The binder covered a patch of a DUF4352 domain-containing protein from Enterococcus faecalis, a surface of strands, loops and a short helical stretch where hydrophobic side chains and glycines lay among acidic residues.

Target sequence: MLGTSILGMGACSNKEKLDKSTDTVHSTTQLEKKQNVKTKYAQGLMLSLEEIQASENGKDKDKNILSIKIKAKNLNTNEMGVGSIDFVLKNGKDTIKPYVDGVNFGEEIKKDQTLEGTMTFEISKNLKKATLVYCPYEKELATWDITF

Starting minibinder, 94 residues: SQKISEEDREQIERALERMRGLFEEEEKEEDESADSEFVRRFLEMSKEMGLSRRIILLVMFSLVDQTEDPKNKMKFTRAAWKLVRVLQKMAEQQ

The two are predicted to dock like this:
């Protein structure tokens, strides 16, 4: 469902809301990036990207490790889970799954609880941007266009 | 992409077959105790097979990825969350 509103614009009530939820020419402010671009809602979870870092892979000089810290708050009345396995990184037609040898997480979050977790992806050294996708089994529920 | 040797691929395939068999023997209700029990059995079988932490994670993630039935895929996804947490705690104790 949220996949059709990857840009969030289709679900919004007017164009002004769509502009706020997208990476527009005017949305370069740090506050706007923090509040509107970095935070998504899916399955009653409030998901926020907190930190994004790319560094060299010590085991493979031609690769980088992309580290992404995410904050998740459970707005449901029941316990909800989230983990690295629920995410993929997309670069055009390529889909990259979490890097098993890197940092990964799995958490079960009680009602109104907030937890943080870090996931990692092994990427090409030349990759400077990609789309992080939250897809806990087969549906794209949230996406983030990220640069690094 | 993650590098997988031919030997690791064979080990992963054998483990996947046995883990699917373990799941098929447990026609279980969907609850938290069943999820935790599956993870416990998954780790026990992994230890019996001599699987490294890396292979254990690859097997679990592959099991989720290769499962098409939504109900079973959700069950394995929940197991993956628990498995990663357990493995993290084990690493911290060392």
């Amino acid at each position: 469902m949220l996949g059709t509103s990857i840009l969030g614009m289709g679900a919004c009530s007017n164009k002004e809301k769509l502009d706020k939820s997208t990476d527009t020419v005017h949305s370069t402010t740090q506050l706007e990036k923090k509040q509107n671009v970095k935070t998504k809602y899916a399955q009653g979870l409030m998901l926020s990207l907190e930190e994004i870092q790319a560094s060299e892979n010590g085991k493979d000089k031609d690769k980088n490790i992309l580290s992404i810290k995410i904050k998740a708050k459970n707005l449901n009345t029941n316990e909800m889970g989230v983990g690295s396995i629920d995410f993929v990184l997309k670069n055009g037609k390529d889909t990259i799954k979490p890097y098993v040898d890197g940092v990964n997480f799995g958490e079960e979050i009680k009602k109104d609880q907030t937890l943080e977790g870090t996931m990692t992806f092994e990427i090409s050294k030349n990759l400077k941007k990609a789309t992080l996708v939250y897809c806990p089994y087969e549906k794209e529920l949230a996406t983030w266009d990220i640069t690094f | 992409s993650q590098k997988i040797s031919e030997e690791d691929r064979e080990q992963i395939e054998r483990a996947l077959e046995r883990m699917r068999g373990l799941f098929e023997e447990e026609e279980k209700e969907e609850d938290e105790s069943a999820d935790s029990e599956f993870v416990r059995r998954f780790l026990e079988m992994s230890k019996e097979m001599g699987l490294s932490r890396r292979i254990i994670l690859l097997v679990m993630f592959s099991l989720v990825d290769q499962t098409e039935d939504p109900k079973n895929k959700m069950k394995f996804t929940r197991a993956a969350w628990k498995l990663v947490r357990v493995l993290q705690k084990m690493a911290e104790q060392q």

The binder's helix 3 lay against target Val100 and Ile85, while its N-terminal Gln2 hydrogen-bonded to the target backbone at Pro98 and Val100. Helix 4 ran from target Tyr137 past Asp86 to Asn104 and Glu108. All structures and binding effects described here are computational estimates that only experiments could confirm.

## Mutant 1

Q2L/L58Y/F61G/K73M gave a large predicted loss against the starting design, which remained the running best. The complex could not be modelled reliably, so the new contacts are unknown. Leucine cannot make the side-chain hydrogen bonds of binder Gln2, and glycine removed the ring that had rested on target Ile85 and may have loosened helix 3.

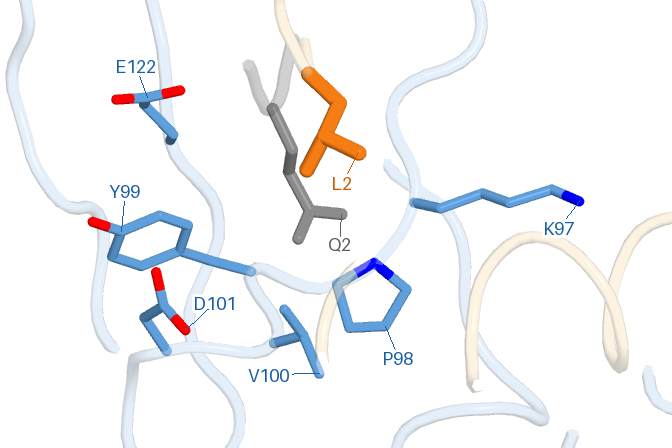
Q2L, with the old side chain in gray, the new one in orange and target residues, including Pro98, Tyr99 and Val100, in blue. In every panel, a dashed line is a polar contact in that particular model; only those that persist from model to model count as bonds in the text.

## Mutant 2

With T77I/Q88M, predicted affinity increased, and this mutant became the running best. Binder Gln88 had hydrogen-bonded to the backbone of target Asn104, whereas Met88 packed against that residue. Binder Ile77, like the threonine before it, only grazed target Ile85 and Asp86, though it now brushed Pro136 too. Added nonpolar packing may explain the gain.

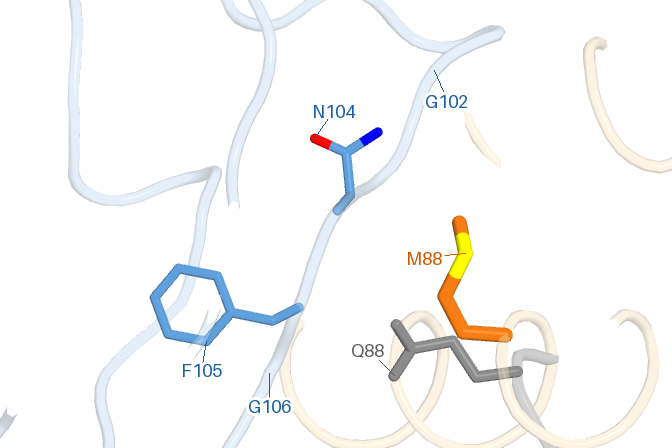
Q88M beside target Gly102, Asn104 and Phe105.

## Mutant 3

D69F/K82I was expected to be a weaker binder and was set aside. Binder position 69 made no lasting contact as either residue. Binder Lys82 had lain against target Glu108 and formed a salt bridge with it, and isoleucine kept neither interaction, making K82I the likelier cause.

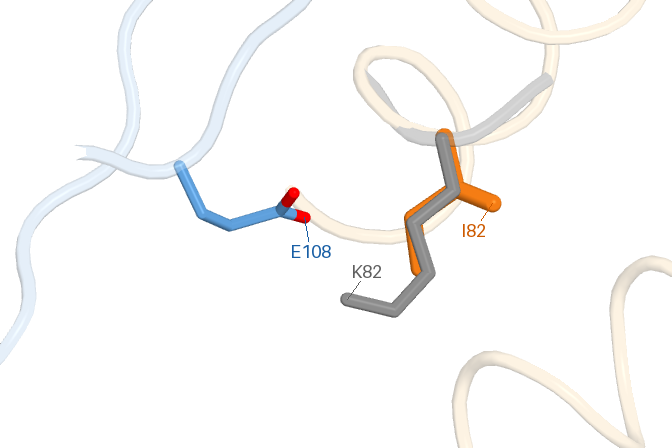
K82I with target Glu108.

## Mutant 4

K3N/D8E/F61Q/W81R produced a predicted gain, and all four mutations were carried forward. Binder Trp81 had covered target Gly81, Val82 and Gly106 and hydrogen-bonded to Asp86. Arginine lay along target Gly81, Val82 and Gly83 and made a salt bridge to Asp86, a plausible match for a glycine-rich strand beside an acid.

Binder Gln61 gave up the phenylalanine's packing on target Ile85 and Val100, while binder Asn3 and Glu8 had little or no contact. Binder Arg85 also switched from target Glu108 to Glu107. No one mutation can be given the credit.

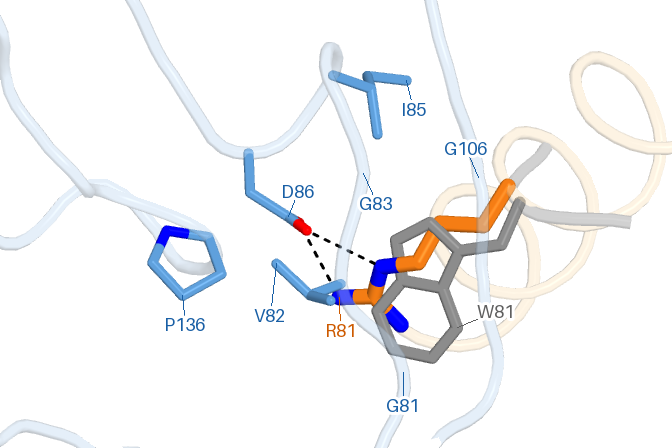
W81R among target Gly81, Val82, Gly83 and Asp86.

## Mutant 5

I4V/Q61M/I77T/Q93A left predicted affinity essentially unchanged, and the running best stood. Binder Met61 settled against target Lys97 and Val100, and binder Thr77 against target Ile85 and Tyr137, where their predecessors had made only glancing contacts. Binder positions 4 and 93 stayed off the interface. The extra packing brought no net benefit, and the tolerated return to threonine hints that Met88 mattered more in mutant 2.

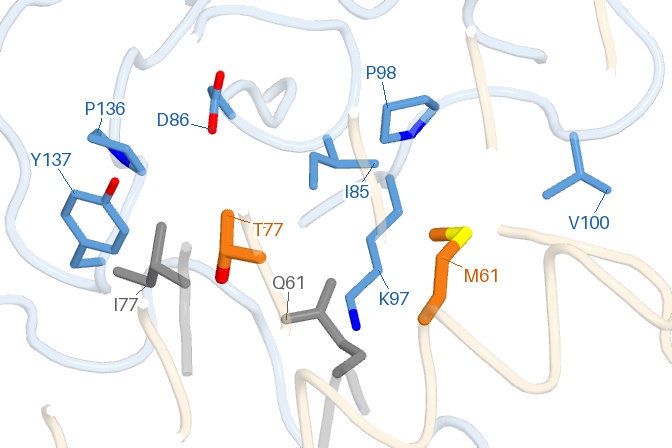
I77T and Q61M with target Ile85, Lys97, Val100 and Tyr137.

## Mutant 6

Predicted affinity decreased sharply with R53E/R81I/L87T/M88R, which was dropped. Binder Ile81 still touched target Gly81 and Val82 but could not pair with Asp86. Binder Arg88 traded packing on target Asn104 for a hydrogen bond to its backbone, and the whole binder shifted. Binder positions 53 and 87 had no stable contacts, so suspicion falls mainly on the other two.

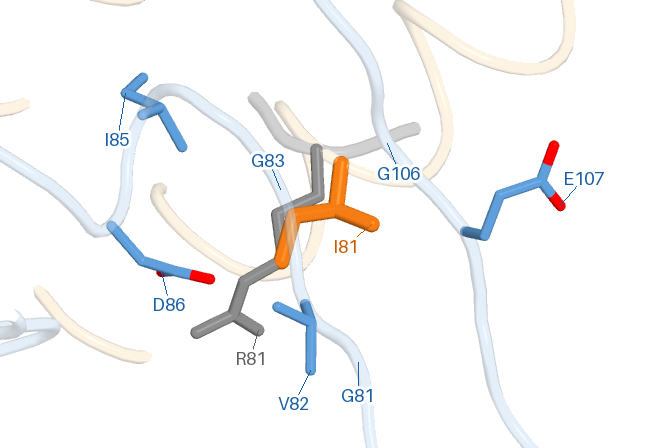
R81I near target Gly81, Val82, Asp86 and Gly106.

## Mutant 7

M60Y/M88Q was expected to be a much weaker binder than the running best. The restored binder Gln88 only skimmed target Asn104, where methionine had packed. The binder moved, losing its Gln2 hydrogen bond to target Pro98 and its Val64 contact with target Ile85. Binder position 60 stayed off the target, but a bulky tyrosine there could have disturbed the helices themselves.

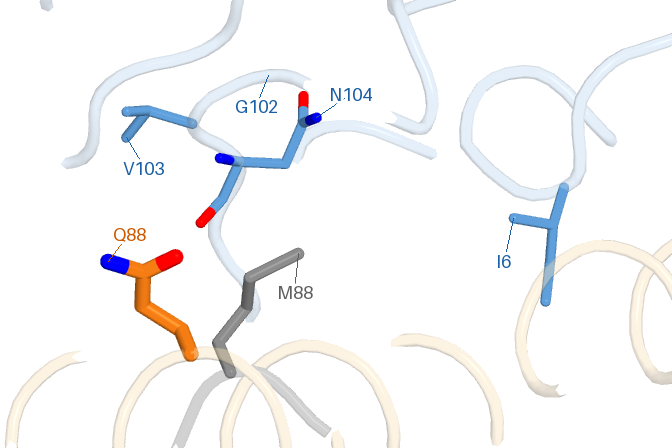
M88Q next to target Gly102, Val103 and Asn104.

## Mutant 8

For K82N/M88Y the result was a predicted loss, and neither mutation was kept. Binder Tyr88 preserved the packing on target Asn104 and added hydrogen bonds to the backbone of Gly102 and Asn104. However, binder Asn82 lost the salt bridge to target Glu108, and binder Arg85 lost its own to Glu107. As in mutant 3, charge pairing at this acidic edge appeared to matter.

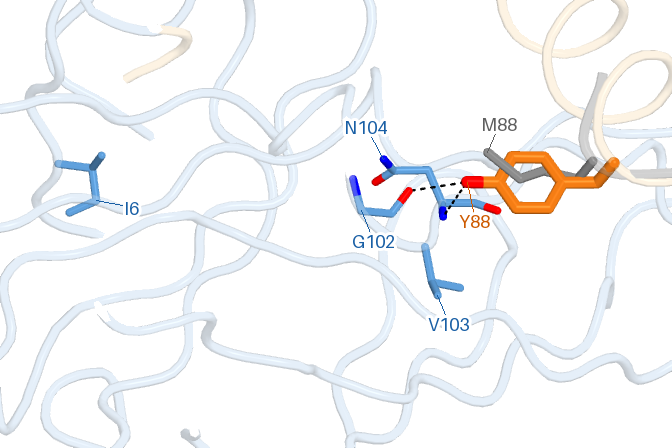
M88Y alongside target Gly102, Val103 and Asn104.

## Mutant 9

Q2M/R81Y brought a large predicted loss and was discarded. Binder Met2 merely brushed target Lys97, without glutamine's hydrogen bonds to Pro98 and Val100. Binder Tyr81 spread over more of the target than arginine had, adding Ile85 and Gly106, but offered Asp86 a hydrogen bond in place of a salt bridge. Broader packing apparently did not repay the lost polar interactions.

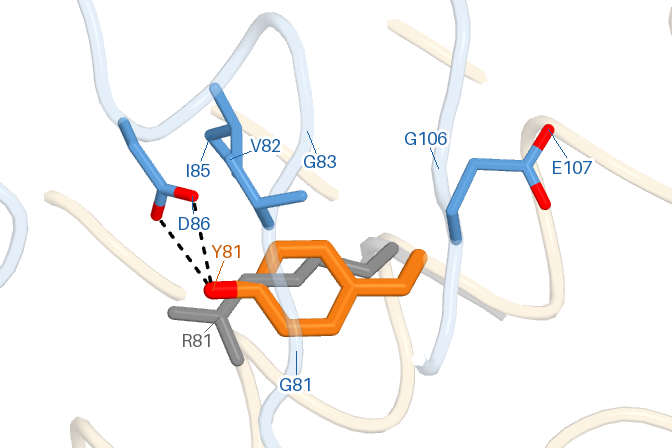
R81Y with target Gly81, Val82, Ile85 and Asp86.

## Mutant 10

With L58K/I77K/R81V/A91V, predicted affinity fell far below that of the running best. Binder Val81 lost the salt bridge to target Asp86. Binder Lys58 still lay on target Val100 but brought a charge to a hydrophobic contact, and binder Gln2 let go of that valine. Either change could have outweighed the new hydrogen bond from binder Lys77 to the backbone of target Cys135. Binder position 91 remained clear of the interface.

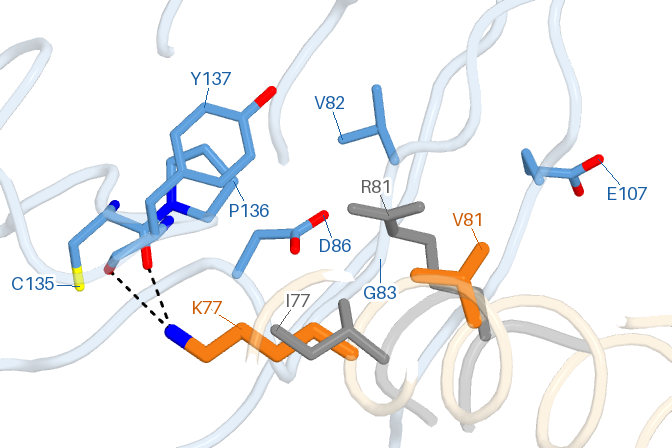
R81V and I77K with target Val82, Asp86, Cys135 and Pro136.

## Mutant 11

Q2M/A80P was expected to bind far more weakly and was not retained. No dependable model of the complex emerged. Methionine lacks the amide with which binder Gln2 had held the target backbone. Binder Ala80 had scarcely touched target Ile85, but a proline there would probably distort helix 4 right beside the binder's Arg81.

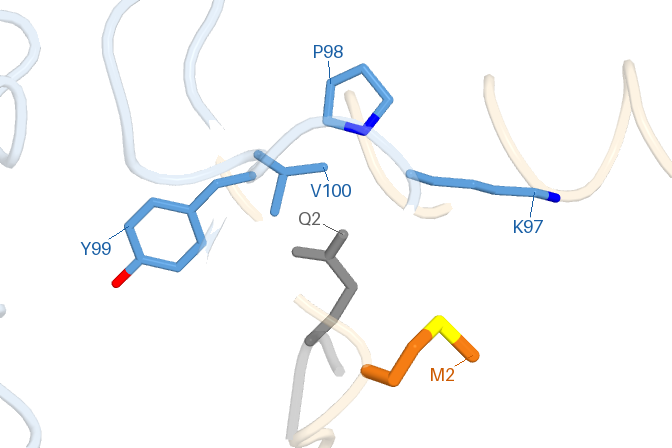
Q2M, laid onto the earlier design's pose, near target Pro98, Tyr99 and Val100.

## Mutant 12

A large predicted loss followed Q2R/R81K, leaving the running best in place. Binder Lys81 kept the salt bridge to target Asp86 and added a hydrogen bond to the backbone of target Gly81. Binder Arg2 gave up the hold on target Pro98 and Val100 for a faint contact with Glu122. This points toward position 2, although it does not establish that lysine can replace Arg81.

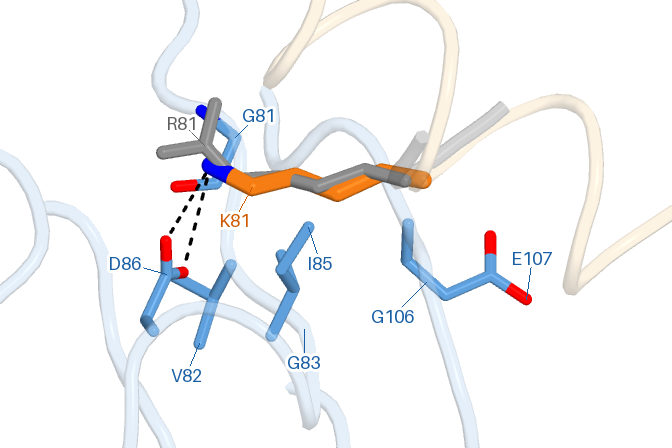
R81K beside target Gly81, Val82 and Asp86.

## Mutant 13

R54N/L58M decreased predicted affinity steeply and was rejected. Binder Arg54 had packed against target Asp101 and paired with its charge, whereas the shorter, neutral asparagine hardly reached it. Binder Met58 kept leucine's contact with target Val100, but binder Gln2 lost both its packing and its hydrogen bond there. The interactions around this target loop may support one another.

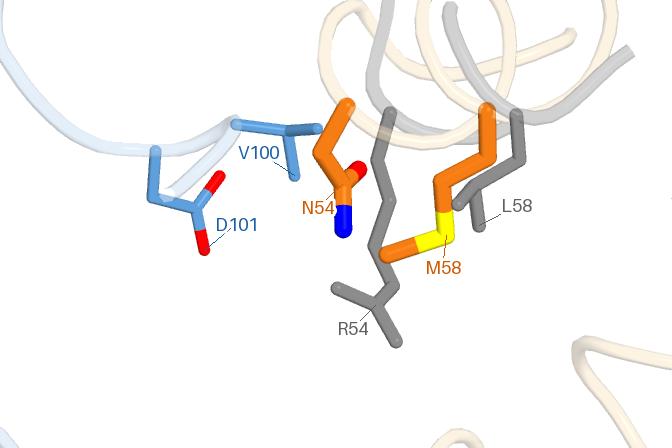
R54N and L58M with target Val100 and Asp101.

## Mutant 14

S1A/R81E/A91P/Q94R was expected to be a much weaker binder and went no further. Its position on the target was too uncertain to read contacts from. Glutamate would put a negative charge where binder Arg81 had paired with target Asp86, and proline might disrupt the end of helix 4. Binder Ser1 and Gln94 had made little or no contact.

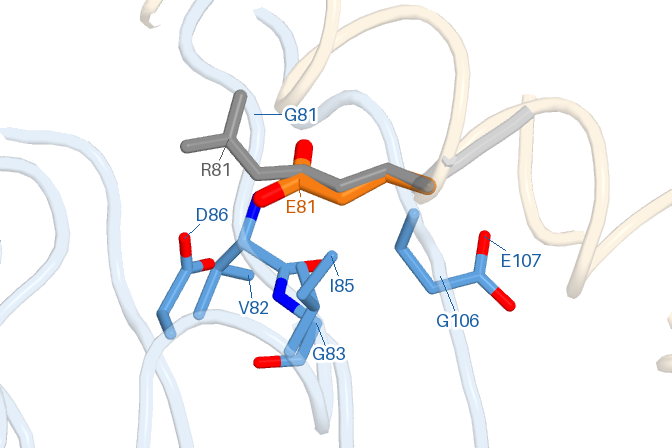
R81E, superimposed on the earlier design's pose, near target Gly83, Asp86 and Glu107.

## Mutant 15

S1T/L57Y made no appreciable difference to predicted affinity, so the running best was retained. Binder Thr1 rested on target Ile96, which serine had only grazed, and binder Tyr57 covered target Val100 as leucine had. That contact seemed to accept a larger ring without profiting from it.

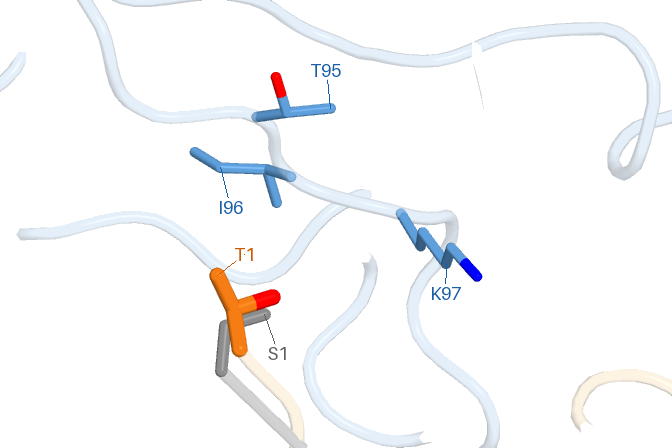
S1T by target Thr95, Ile96 and Lys97.

## Mutant 16

R54Y/R81L gave a large predicted loss and was not adopted. The mutant could not be placed on the target with any certainty. The two binder arginines had formed salt bridges with target Asp101 and Asp86, respectively, and removing both charges is a reasonable explanation.

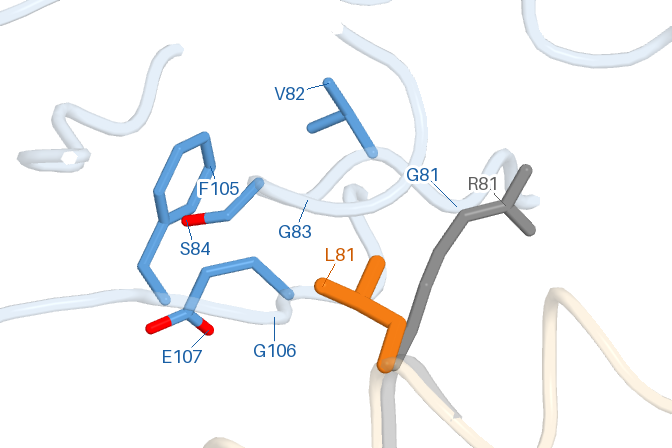
R81L, overlaid on the earlier design's pose, near target Gly81, Val82, Gly83 and Gly106.

## What this target wants

The best design overall was mutant 4, which carried K3N/D8E/F61Q/T77I/W81R/Q88M relative to the start. It was expected to be a much stronger binder than the starting design, and its interface was modelled with confidence.

Final sequence: SQNISEEEREQIERALERMRGLFEEEEKEEDESADSEFVRRFLEMSKEMGLSRRIILLVMQSLVDQTEDPKNKMKFIRAARKLVRVLMKMAEQQ

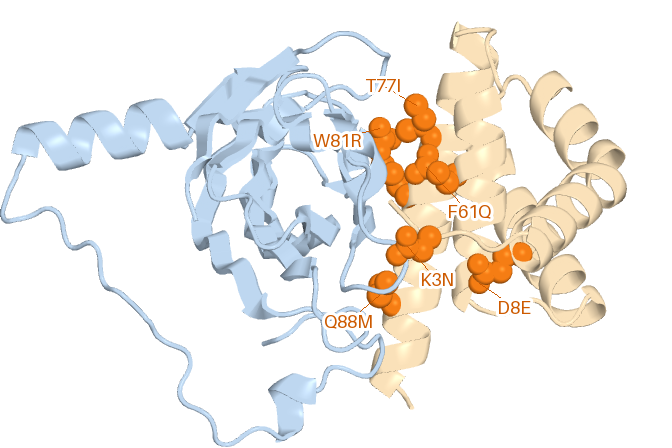
The final complex, with the target in pale blue, the binder in pale orange and side chains that differ from the start as orange spheres.

The predictions favor long, positively charged binder side chains facing the target's acids: Arg54 at Asp101, Arg81 at Asp86, Lys82 at Glu108 and Arg85 at Glu107. They also favor glutamine at binder position 2, to hydrogen-bond with the target backbone, and methionine at 88, to pack on target Asn104. Hydrophobic binder residues complete the interface, with Leu57 and Leu58 on target Val100, Val64 on Ile85, Met74 on Tyr137 and Val84 on Phe105. Those last three were never varied, nor were binder Arg85 and Asp65, the latter paired with target Lys97.

Because mutations always came in groups, each preference is an inference. Binder positions 1, 57, 61 and 77 tolerated some substitutions, but extra packing there did not raise predicted affinity. The predictions argue against replacing the binder's Gln2, removing its positive charge at 54, 81 or 82, or putting proline or glycine into its contacting helices.